# Tuning a minibinder against phosphopantetheine adenylyltransferase

The target is bacterial phosphopantetheine adenylyltransferase.

Target sequence: MKKRIAVYPGSFDPVTYGHLDIIRRGLEVFDELVIAVARNSEKKGLFSIPERIELLERLVDNKRVRIETFDGLLVDFVLSHGSRVILRGLRAVSDFEYEFMLAQTNRAMHDEVETMFMMTSVPYVYLSSTVVKEIATLGGPVETFVPPAVQDALKKKLSQN

Starting binder sequence: DSEPSDPASRRFIAEQRRLARQIERKAARAERRGEATPESRAQTRDKLDYLDRNIRELKSRLQ

Backbone model:
Amino acid sequence: MKKRIAVYPGSFDPVTYGHLDIIRRGLEVFDELVIAVARNSEKKGLFSIPERIELLERLVDNKRVRIETFDGLLVDFVLSHGSRVILRGLRAVSDFEYEFMLAQTNRAMHDEVETMFMMTSVPYVYLSSTVVKEIATLGGPVETFVPPAVQDALKKKLSQN
Amino acid sequence: DSEPSDPASRRFIAEQRRLARQIERKAARAERRGEATPESRAQTRDKLDYLDRNIRELKSRLQ
């Protein structure tokens, strides 16, 4: 029996209910998901890569989900994990032109890899990690956007700076 | 067999560089017009980081 595996790449800095919604709905379509945390060696995120993975592991306690980092080409990572599908979430502020061009480039590199888009659920169409971080920095409420573990992590990280 | 060191990789590098320049020009215009937002800047940084990773990996295949 061949399992249908999709790879969901992103920064997850931090993970939000928007990401968790895509993961939950992705598991309704695919047998397994690999959450691929994009490693940006020179990028300054709020959370380190290990911190992002730890939060994801605590929040996505599901045997059908693996959480990994990757470097190199995403299409190679996808194929190395027995997958042929890149799963991407689309929000109201997503740059669809860029996403379309990148999907075409990825397919040109490896034509067996497809990019599938999932529209975010209505409560999350404007939600992003950037918006969450902005609100938290201003002392605003974030509980409708992120789970308690992420709320606590944000408080801790922002009080240290 | 003296194959030009993976000509597909060279073509893909050129494509990634072209996309990066397009993104940079669009971001620069948005800054001049006062249209850049924290979200749009984060998206620009993420796109450029991703393309830079692709370029580095593809270049390693030309060695």
């Amino acid at each position: 029996m061949k399992k249908r595996i999709a790879v969901y790449p992103g920064s997850f800095d931090p993970v939000t209910y928007g990401h968790l919604d895509i993961i939950r709905r992705g598991l309704e379509v695919f047998d397994e998901l690999v959450i691929a945390v994009a490693r940006n060696s020179e990028k300054k995120g709020l959370f380190s890569i290990p911190e992002r993975i730890e939060l994801l592991e605590r929040l996505v306690d599901n045997k059908r989900v693996r959480i990994e980092t990757f470097d190199g080409l995403l299409v190679d990572f996808v194929l190395s994990h027995g997958s042929r599908v890149i799963l991407r979430g689309l929000r109201a502020v997503s740059d669809f032109e860029y996403e379309f061009m990148l999907a075409q480039t990825n397919r040109a590199m490896h034509d067996e890899v497809e990019t599938m888009f999932m529209m975010t659920s209505v409560p999350y169409v404007y939600l992003s990690s950037t918006v969450v971080k902005e609100i938290a920095t201003l002392g605003g409420p974030v509980e409708t956007f992120v789970p308690p573990a992420v709320q606590d992590a944000l408080k801790k990280k922002l009080s240290q700076n | 067999d003296s194959e030009p060191s993976d000509p597909a990789s060279r073509r893909f590098i050129a494509e990634q560089r072209r996309l990066a320049r397009q993104i940079e020009r669009k971001a620069a215009r948005a800054e001049r017009r006062g249209e850049a937002t924290p979200e749009s800047r984060a998206q620009t940084r993420d796109k450029l980081d991703y393309l830079d990773r692709n370029i580095r990996e593809l270049k390693s295949r030309l060695q």

Every structure and binding effect described here is computed, not measured.

## 1. N54D

The starting binder is our first baseline. On its second helix, N54 rests against target L73, and N54D turns this neutral amide into a carboxylate.

The N54D mutant is predicted to bind less tightly than the baseline, so N54 stays. It has no reliable modelled pose from which to read contacts. Since the two side chains are similar in size, the likely cost is placing a charge beside a hydrophobic leucine.

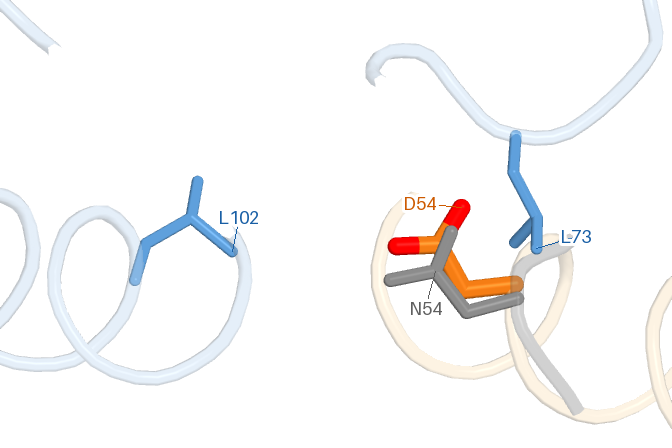
N54D, with the old side chain in gray, the new one in orange, and target L73 and L102 in blue. Only one of the repeated predictions is pictured each time, with dashes for its possible hydrogen bonds; a bond that most other predictions lack is treated as absent in the text.

## 2. Q22A/D49Q

This mutant alters both binder helices. Q22, on the first, grazes target E97, while D49, on the second, lies against target N40.

Under Q22A/D49Q, predicted affinity goes down, and neither change is kept. The mutant's placement on the target is uncertain. Losing a polar group at 22 or a negative charge at 49 could be responsible, but the pair does not separate these effects.

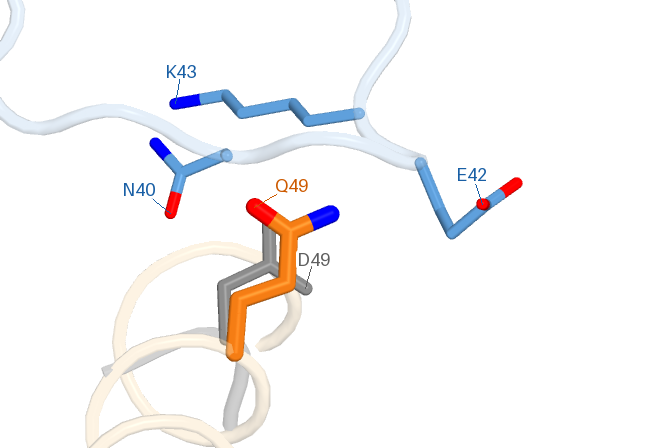
D49Q, overlaid on the earlier design's pose, with target N40, E42 and K43.

## 3. E57T

Binder E57, on the second helix, contacts target G72 and L73 and sits close to target D76, which is also negative. Threonine is shorter and uncharged.

With E57T, the binder is expected to bind more strongly, and this mutant becomes the baseline. T57 preserves both contacts, so relief of charge repulsion is a plausible reason. Binder R53 also rearranges, meeting target F70 and moving its hydrogen bond from the backbone of target R39 to that of G72.

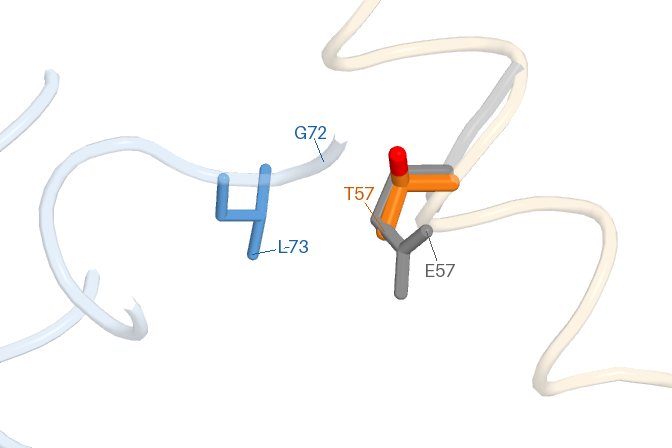
E57T beside target G72 and L73.

## 4. N54H

Binder N54 still lies against target L73. Here it is replaced by histidine, which carries a polar aromatic ring.

The N54H mutant is predicted to bind far less tightly than the baseline and is dropped. No dependable bound arrangement emerges, but the ring may be too bulky for the site. Taken with N54D, this suggests that the position suits a side chain that is both compact and neutral.

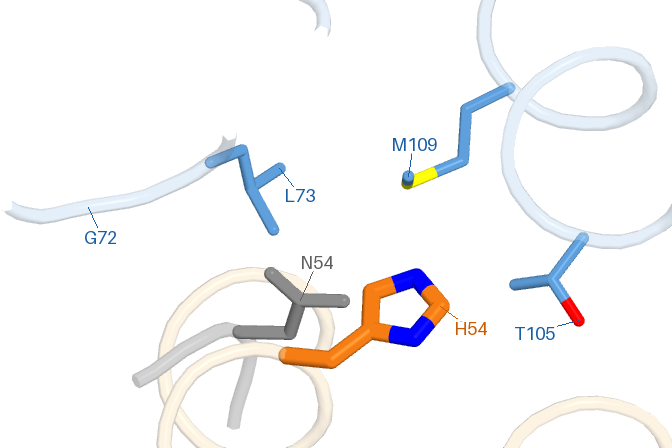
N54H with target G72, L73, T105 and M109.

## 5. L58K/R61M

Near the end of the binder's second helix, L58 touches target L73 and R61 forms a salt bridge with target D76. These changes put a positive charge at 58 and a hydrophobic side chain at 61.

Under L58K/R61M, computed affinity falls sharply, and the baseline stands. The complex cannot be modelled with confidence. Lysine is probably a poor partner for leucine, and methionine cannot form the salt bridge, though either change could account for most of the loss.

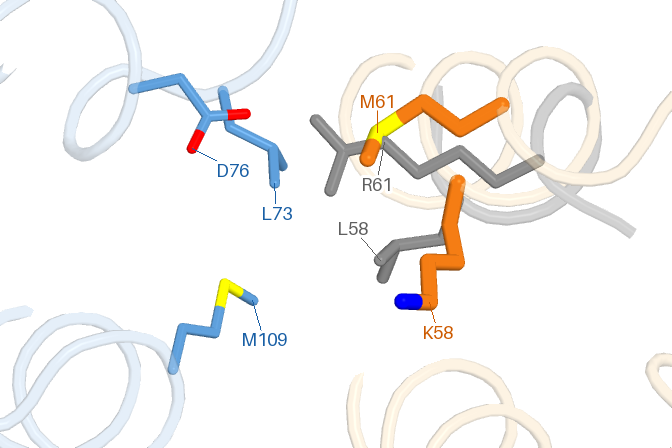
L58K/R61M, overlaid on the earlier design's pose, with target L73, D76 and M109.

## 6. E39A/Q43D

Early in the second helix, binder E39 makes a salt bridge with target R91, a hydrogen bond to S128 and a contact with V93. Binder Q43 hydrogen-bonds to the backbone of that same valine.

If the binder carries E39A/Q43D, it is expected to bind less strongly, so both changes are discarded. A39 only brushes target T130, V131 and E134, and D43 finds no lasting partner. The binder shifts, with its F12 leaving target A108 and meeting L73. The lost polar bonds probably helped hold the helix in register.

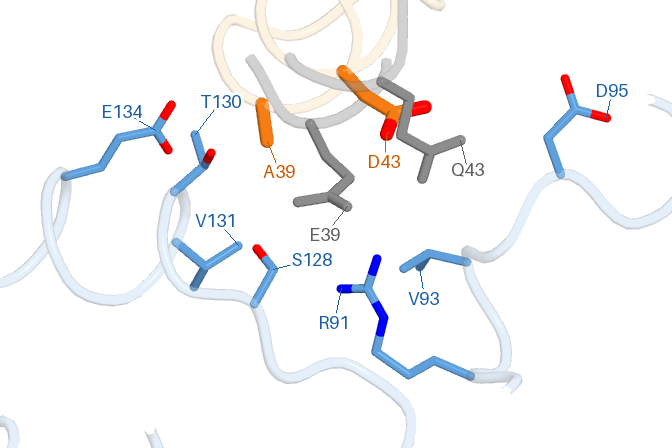
E39A/Q43D with target R91, V93, D95, S128, T130, V131 and E134.

## 7. Q16F/L19M

On the binder's first helix, Q16 makes only glancing contact with target T105 and M109, and L19 sits against target M101.

The Q16F/L19M mutant is predicted to bind more tightly and becomes the baseline. F16 settles onto T105 and M109, while M19 reaches target Y98 and L102 as well as M101. Binder L51 also meets Y98, although binder Y50 loses its contact with target L74 and its hydrogen bond to N106. Fuller coverage of this largely hydrophobic target helix likely explains the gain, but this mutant alone cannot divide the credit.

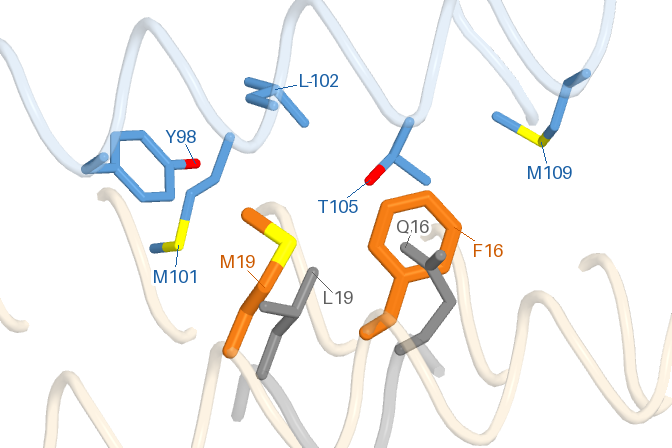
Q16F/L19M with target Y98, M101, L102, T105 and M109.

## 8. P38E

Binder P38, at the start of the second helix, leans on target E134. P38E exchanges its rigid ring for a flexible acidic chain.

Under P38E, predicted affinity holds steady, and P38 remains. E38 contacts the same target residue. Two neighbouring glutamates might be expected to repel, but a side chain at the helix end may be free to turn its charge toward water.

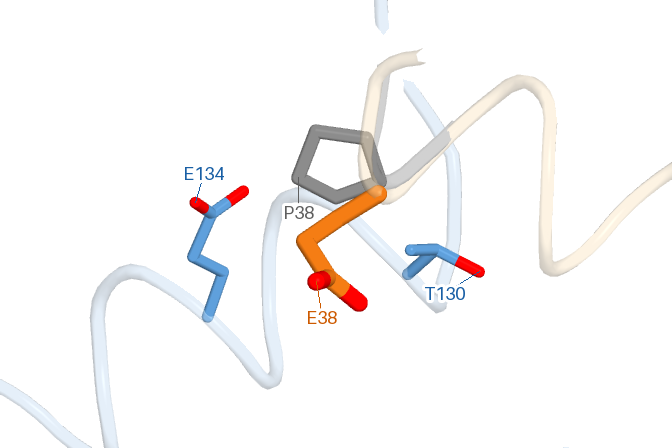
P38E near target T130 and E134.

## 9. K26R

On the first helix, binder K26 forms a salt bridge with target D95. Arginine spreads the same positive charge over a broader group.

With K26R, the binder is expected to bind about as strongly, so the baseline is unchanged. R26 maintains the salt bridge, while binder I23 loses contact with target Y98. Either basic residue appears to serve here.

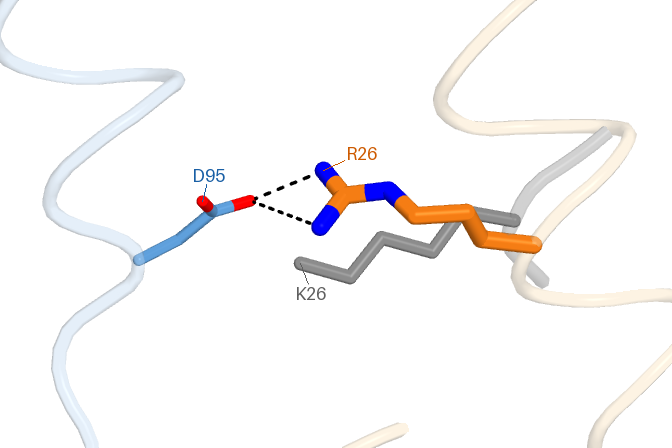
K26R beside target D95.

## 10. D46K

Binder D46, on the second helix, has no consistent target contact in the baseline, though it paired with target K43 in the starting design. D46K reverses its charge.

The D46K mutant is predicted to bind far less tightly and is rejected. It yields no trustworthy pose, and the baseline's direct contacts do not explain the loss. One possibility is repulsion from target K43, since charges act on each other without touching.

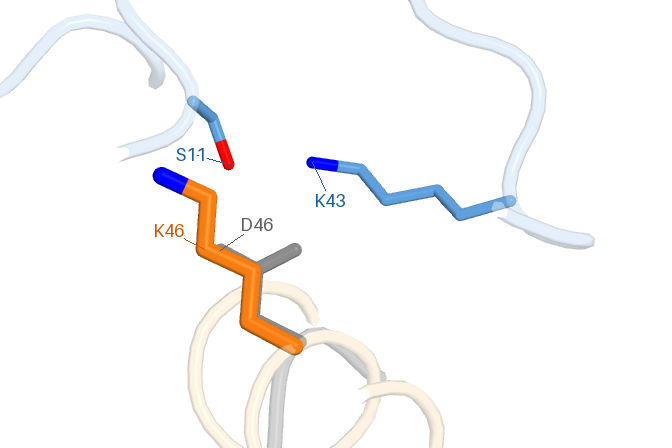
D46K, overlaid on the earlier design's pose, with target S11 and K43.

## 11. F12L

The ring of binder F12, on the first helix, covers target A108 and M109. Leucine is also hydrophobic, but smaller.

Under F12L, modelled affinity goes down, so F12 stays. L12 touches M109 but no longer reaches A108. Elsewhere, binder L51 loses target Y98 and binder K47 gains contact with target D95. Hydrophobicity alone seems insufficient at position 12, where the ring's reach probably matters.

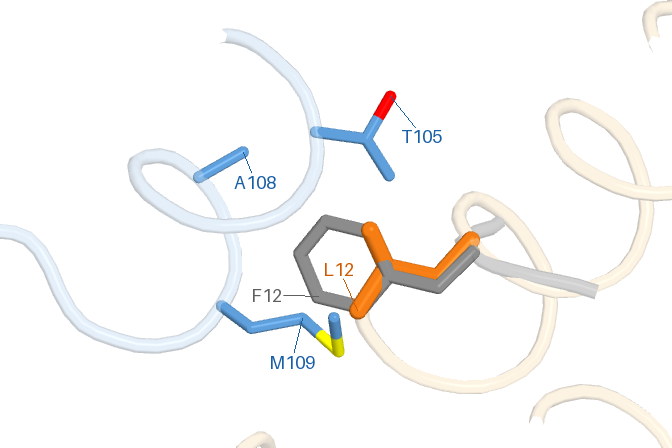
F12L with target T105, A108 and M109.

## 12. D49E

In the baseline, binder D49 rests against target K43. D49E lengthens the side chain by one carbon and keeps its charge.

If the binder carries D49E, it is predicted to bind about as strongly, and the change is not adopted. E49 retains the contact and adds a salt bridge with K43. Such a bridge may bring little net benefit, because both partners give up water and mobility to form it.

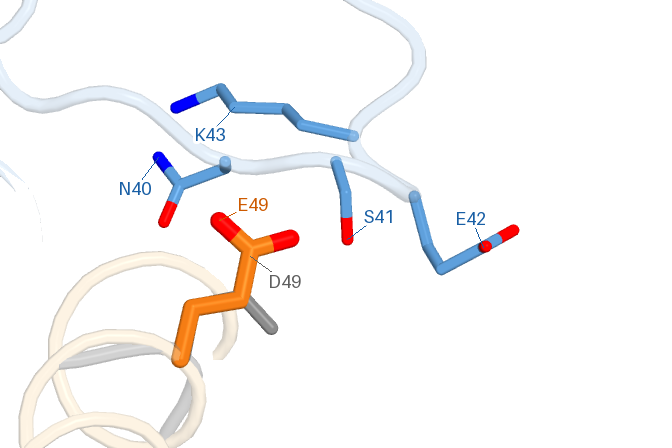
D49E with target N40, S41, E42 and K43.

## 13. A42T

Binder A42, on the second helix, sits against target T130. Threonine adds a branch and a hydroxyl group.

The A42T mutant is computed to bind about as tightly as the baseline, so A42 remains. T42 meets T130 and picks up no other partner. There seems to be room for the extra atoms, but little for them to do.

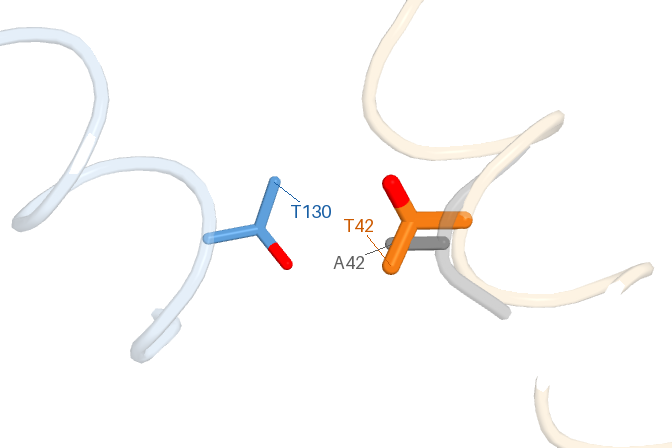
A42T beside target T130.

## 14. L51M

Binder L51, midway along the second helix, contacts target Y98. Methionine offers a longer, unbranched hydrophobic chain.

Under L51M, predicted affinity is essentially level, and L51 is retained. M51 still lies on Y98, while binder K47 and R61 gain contacts with target D95 and L73, respectively. Both side chains apparently suit the tyrosine, and added contacts need not mean stronger predicted binding.

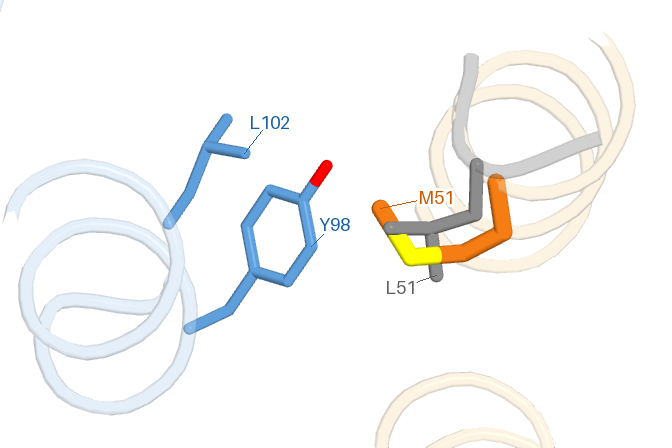
L51M with target Y98 and L102.

## 15. Y50V

Binder Y50, on the second helix, touches target L102, having lost target L74 and N106 with Q16F/L19M. Y50V replaces its large ring with a small, branched hydrophobic group.

With Y50V, the binder is expected to bind more strongly, and this mutant becomes the baseline. V50 keeps the L102 contact. Binder K47 now lies against target D95, while binder K26 loses its salt bridge there. The contacts give no clear explanation, though valine may fit against L102 without the cost of accommodating a bulky ring and its hydroxyl.

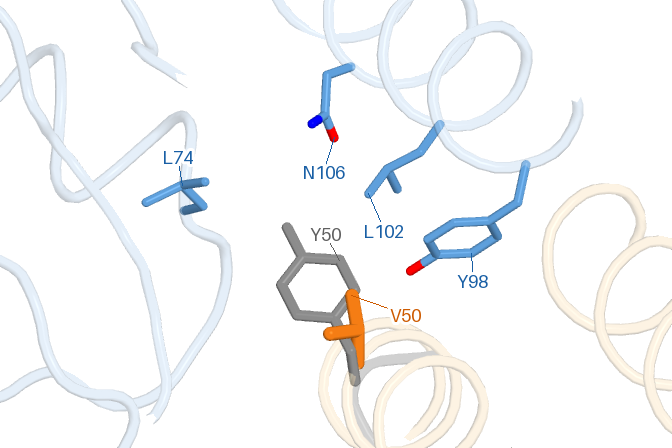
Y50V with target L74, Y98, L102 and N106.

## 16. F12K

Binder F12 continues to span target A108 and M109. Lysine substitutes a flexible chain with a charged tip.

The F12K mutant is predicted to bind less tightly than the baseline and is set aside. K12 keeps only M109. Binder Q22 loses a hydrogen bond to target E97, and binder R53 gains contact with target D71. Both leucine and lysine give up A108, supporting the idea that phenylalanine's broad ring fits this patch.

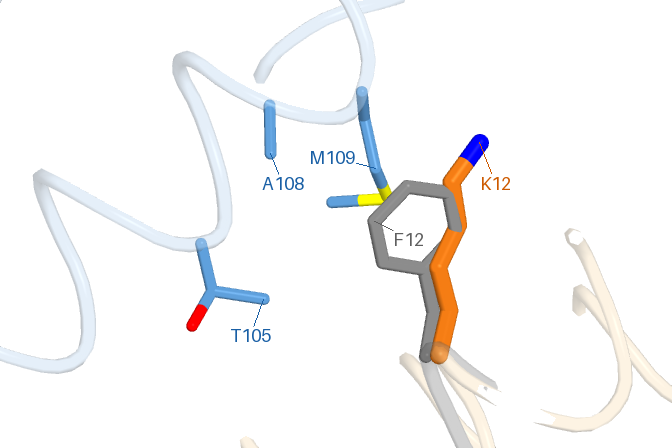
F12K with target T105, A108 and M109.

## 17. F16Q

Binder F16 rests on target T105 and M109. F16Q restores the original glutamine while leaving M19 in place.

Under F16Q, computed affinity goes down, so F16 is kept. Q16 only skims T105, and a new contact between binder E15 and that threonine does not compensate. This reversal isolates position 16 and indicates that its ring contributes, probably by burying nonpolar surface. The separate contribution of M19 remains unknown.

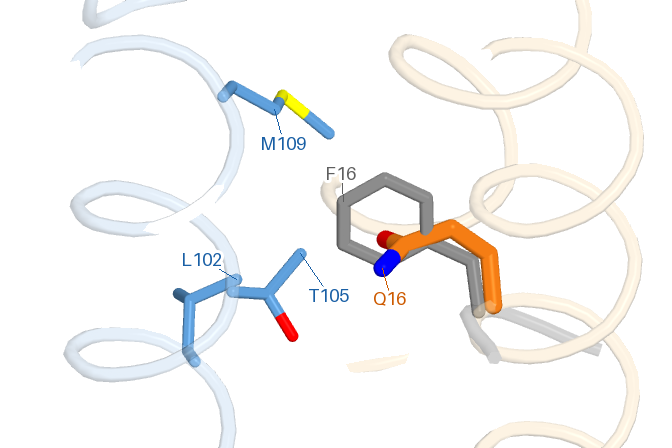
F16Q with target L102, T105 and M109.

## What this target wants from a binder

The best design carries Q16F/L19M/Y50V/E57T. It is predicted to bind far more tightly than the starting binder, and its interface is modelled with confidence.

Final binder sequence: DSEPSDPASRRFIAEFRRMARQIERKAARAERRGEATPESRAQTRDKLDVLDRNIRTLKSRLQ

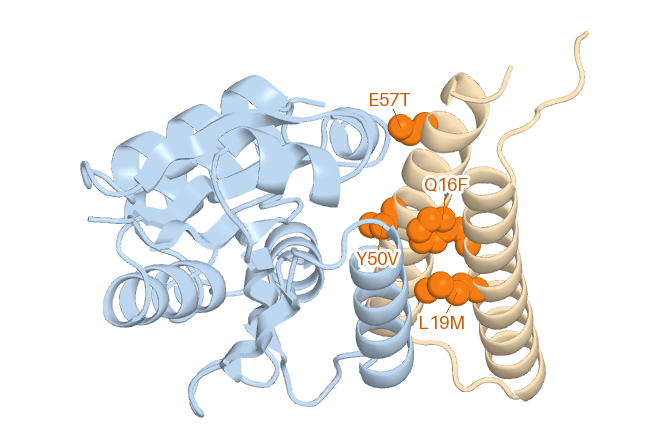
The final complex, with the target in pale blue, the binder in pale orange and side chains that differ from the start as orange spheres.

The predictions favor hydrophobic coverage of the target helix from Y98 to M109. The binder supplies aromatic rings at 12 and 16, accompanied by M19, a compact valine at 50, and leucine or methionine at 51. Around target G72 and L73, they favor small, neutral side chains at binder 54 and 57, alongside hydrophobic L58 and a positive R61 facing target D76.

The favored designs also retain their polar anchors: binder E39 with target R91 and S128, binder Q43 with the target V93 backbone, and binder R53 with the target G72 backbone. The changes tried singly at binder 26, 38, 42 and 49 make little predicted difference.

On the binder, the predictions argue against removing either ring at 12 or 16, adding negative charge or bulk at 54, leaving an acid at 57, or making 46 positive. They also disfavor giving up the chemistry of the E39 and Q43 pair or the L58 and R61 pair.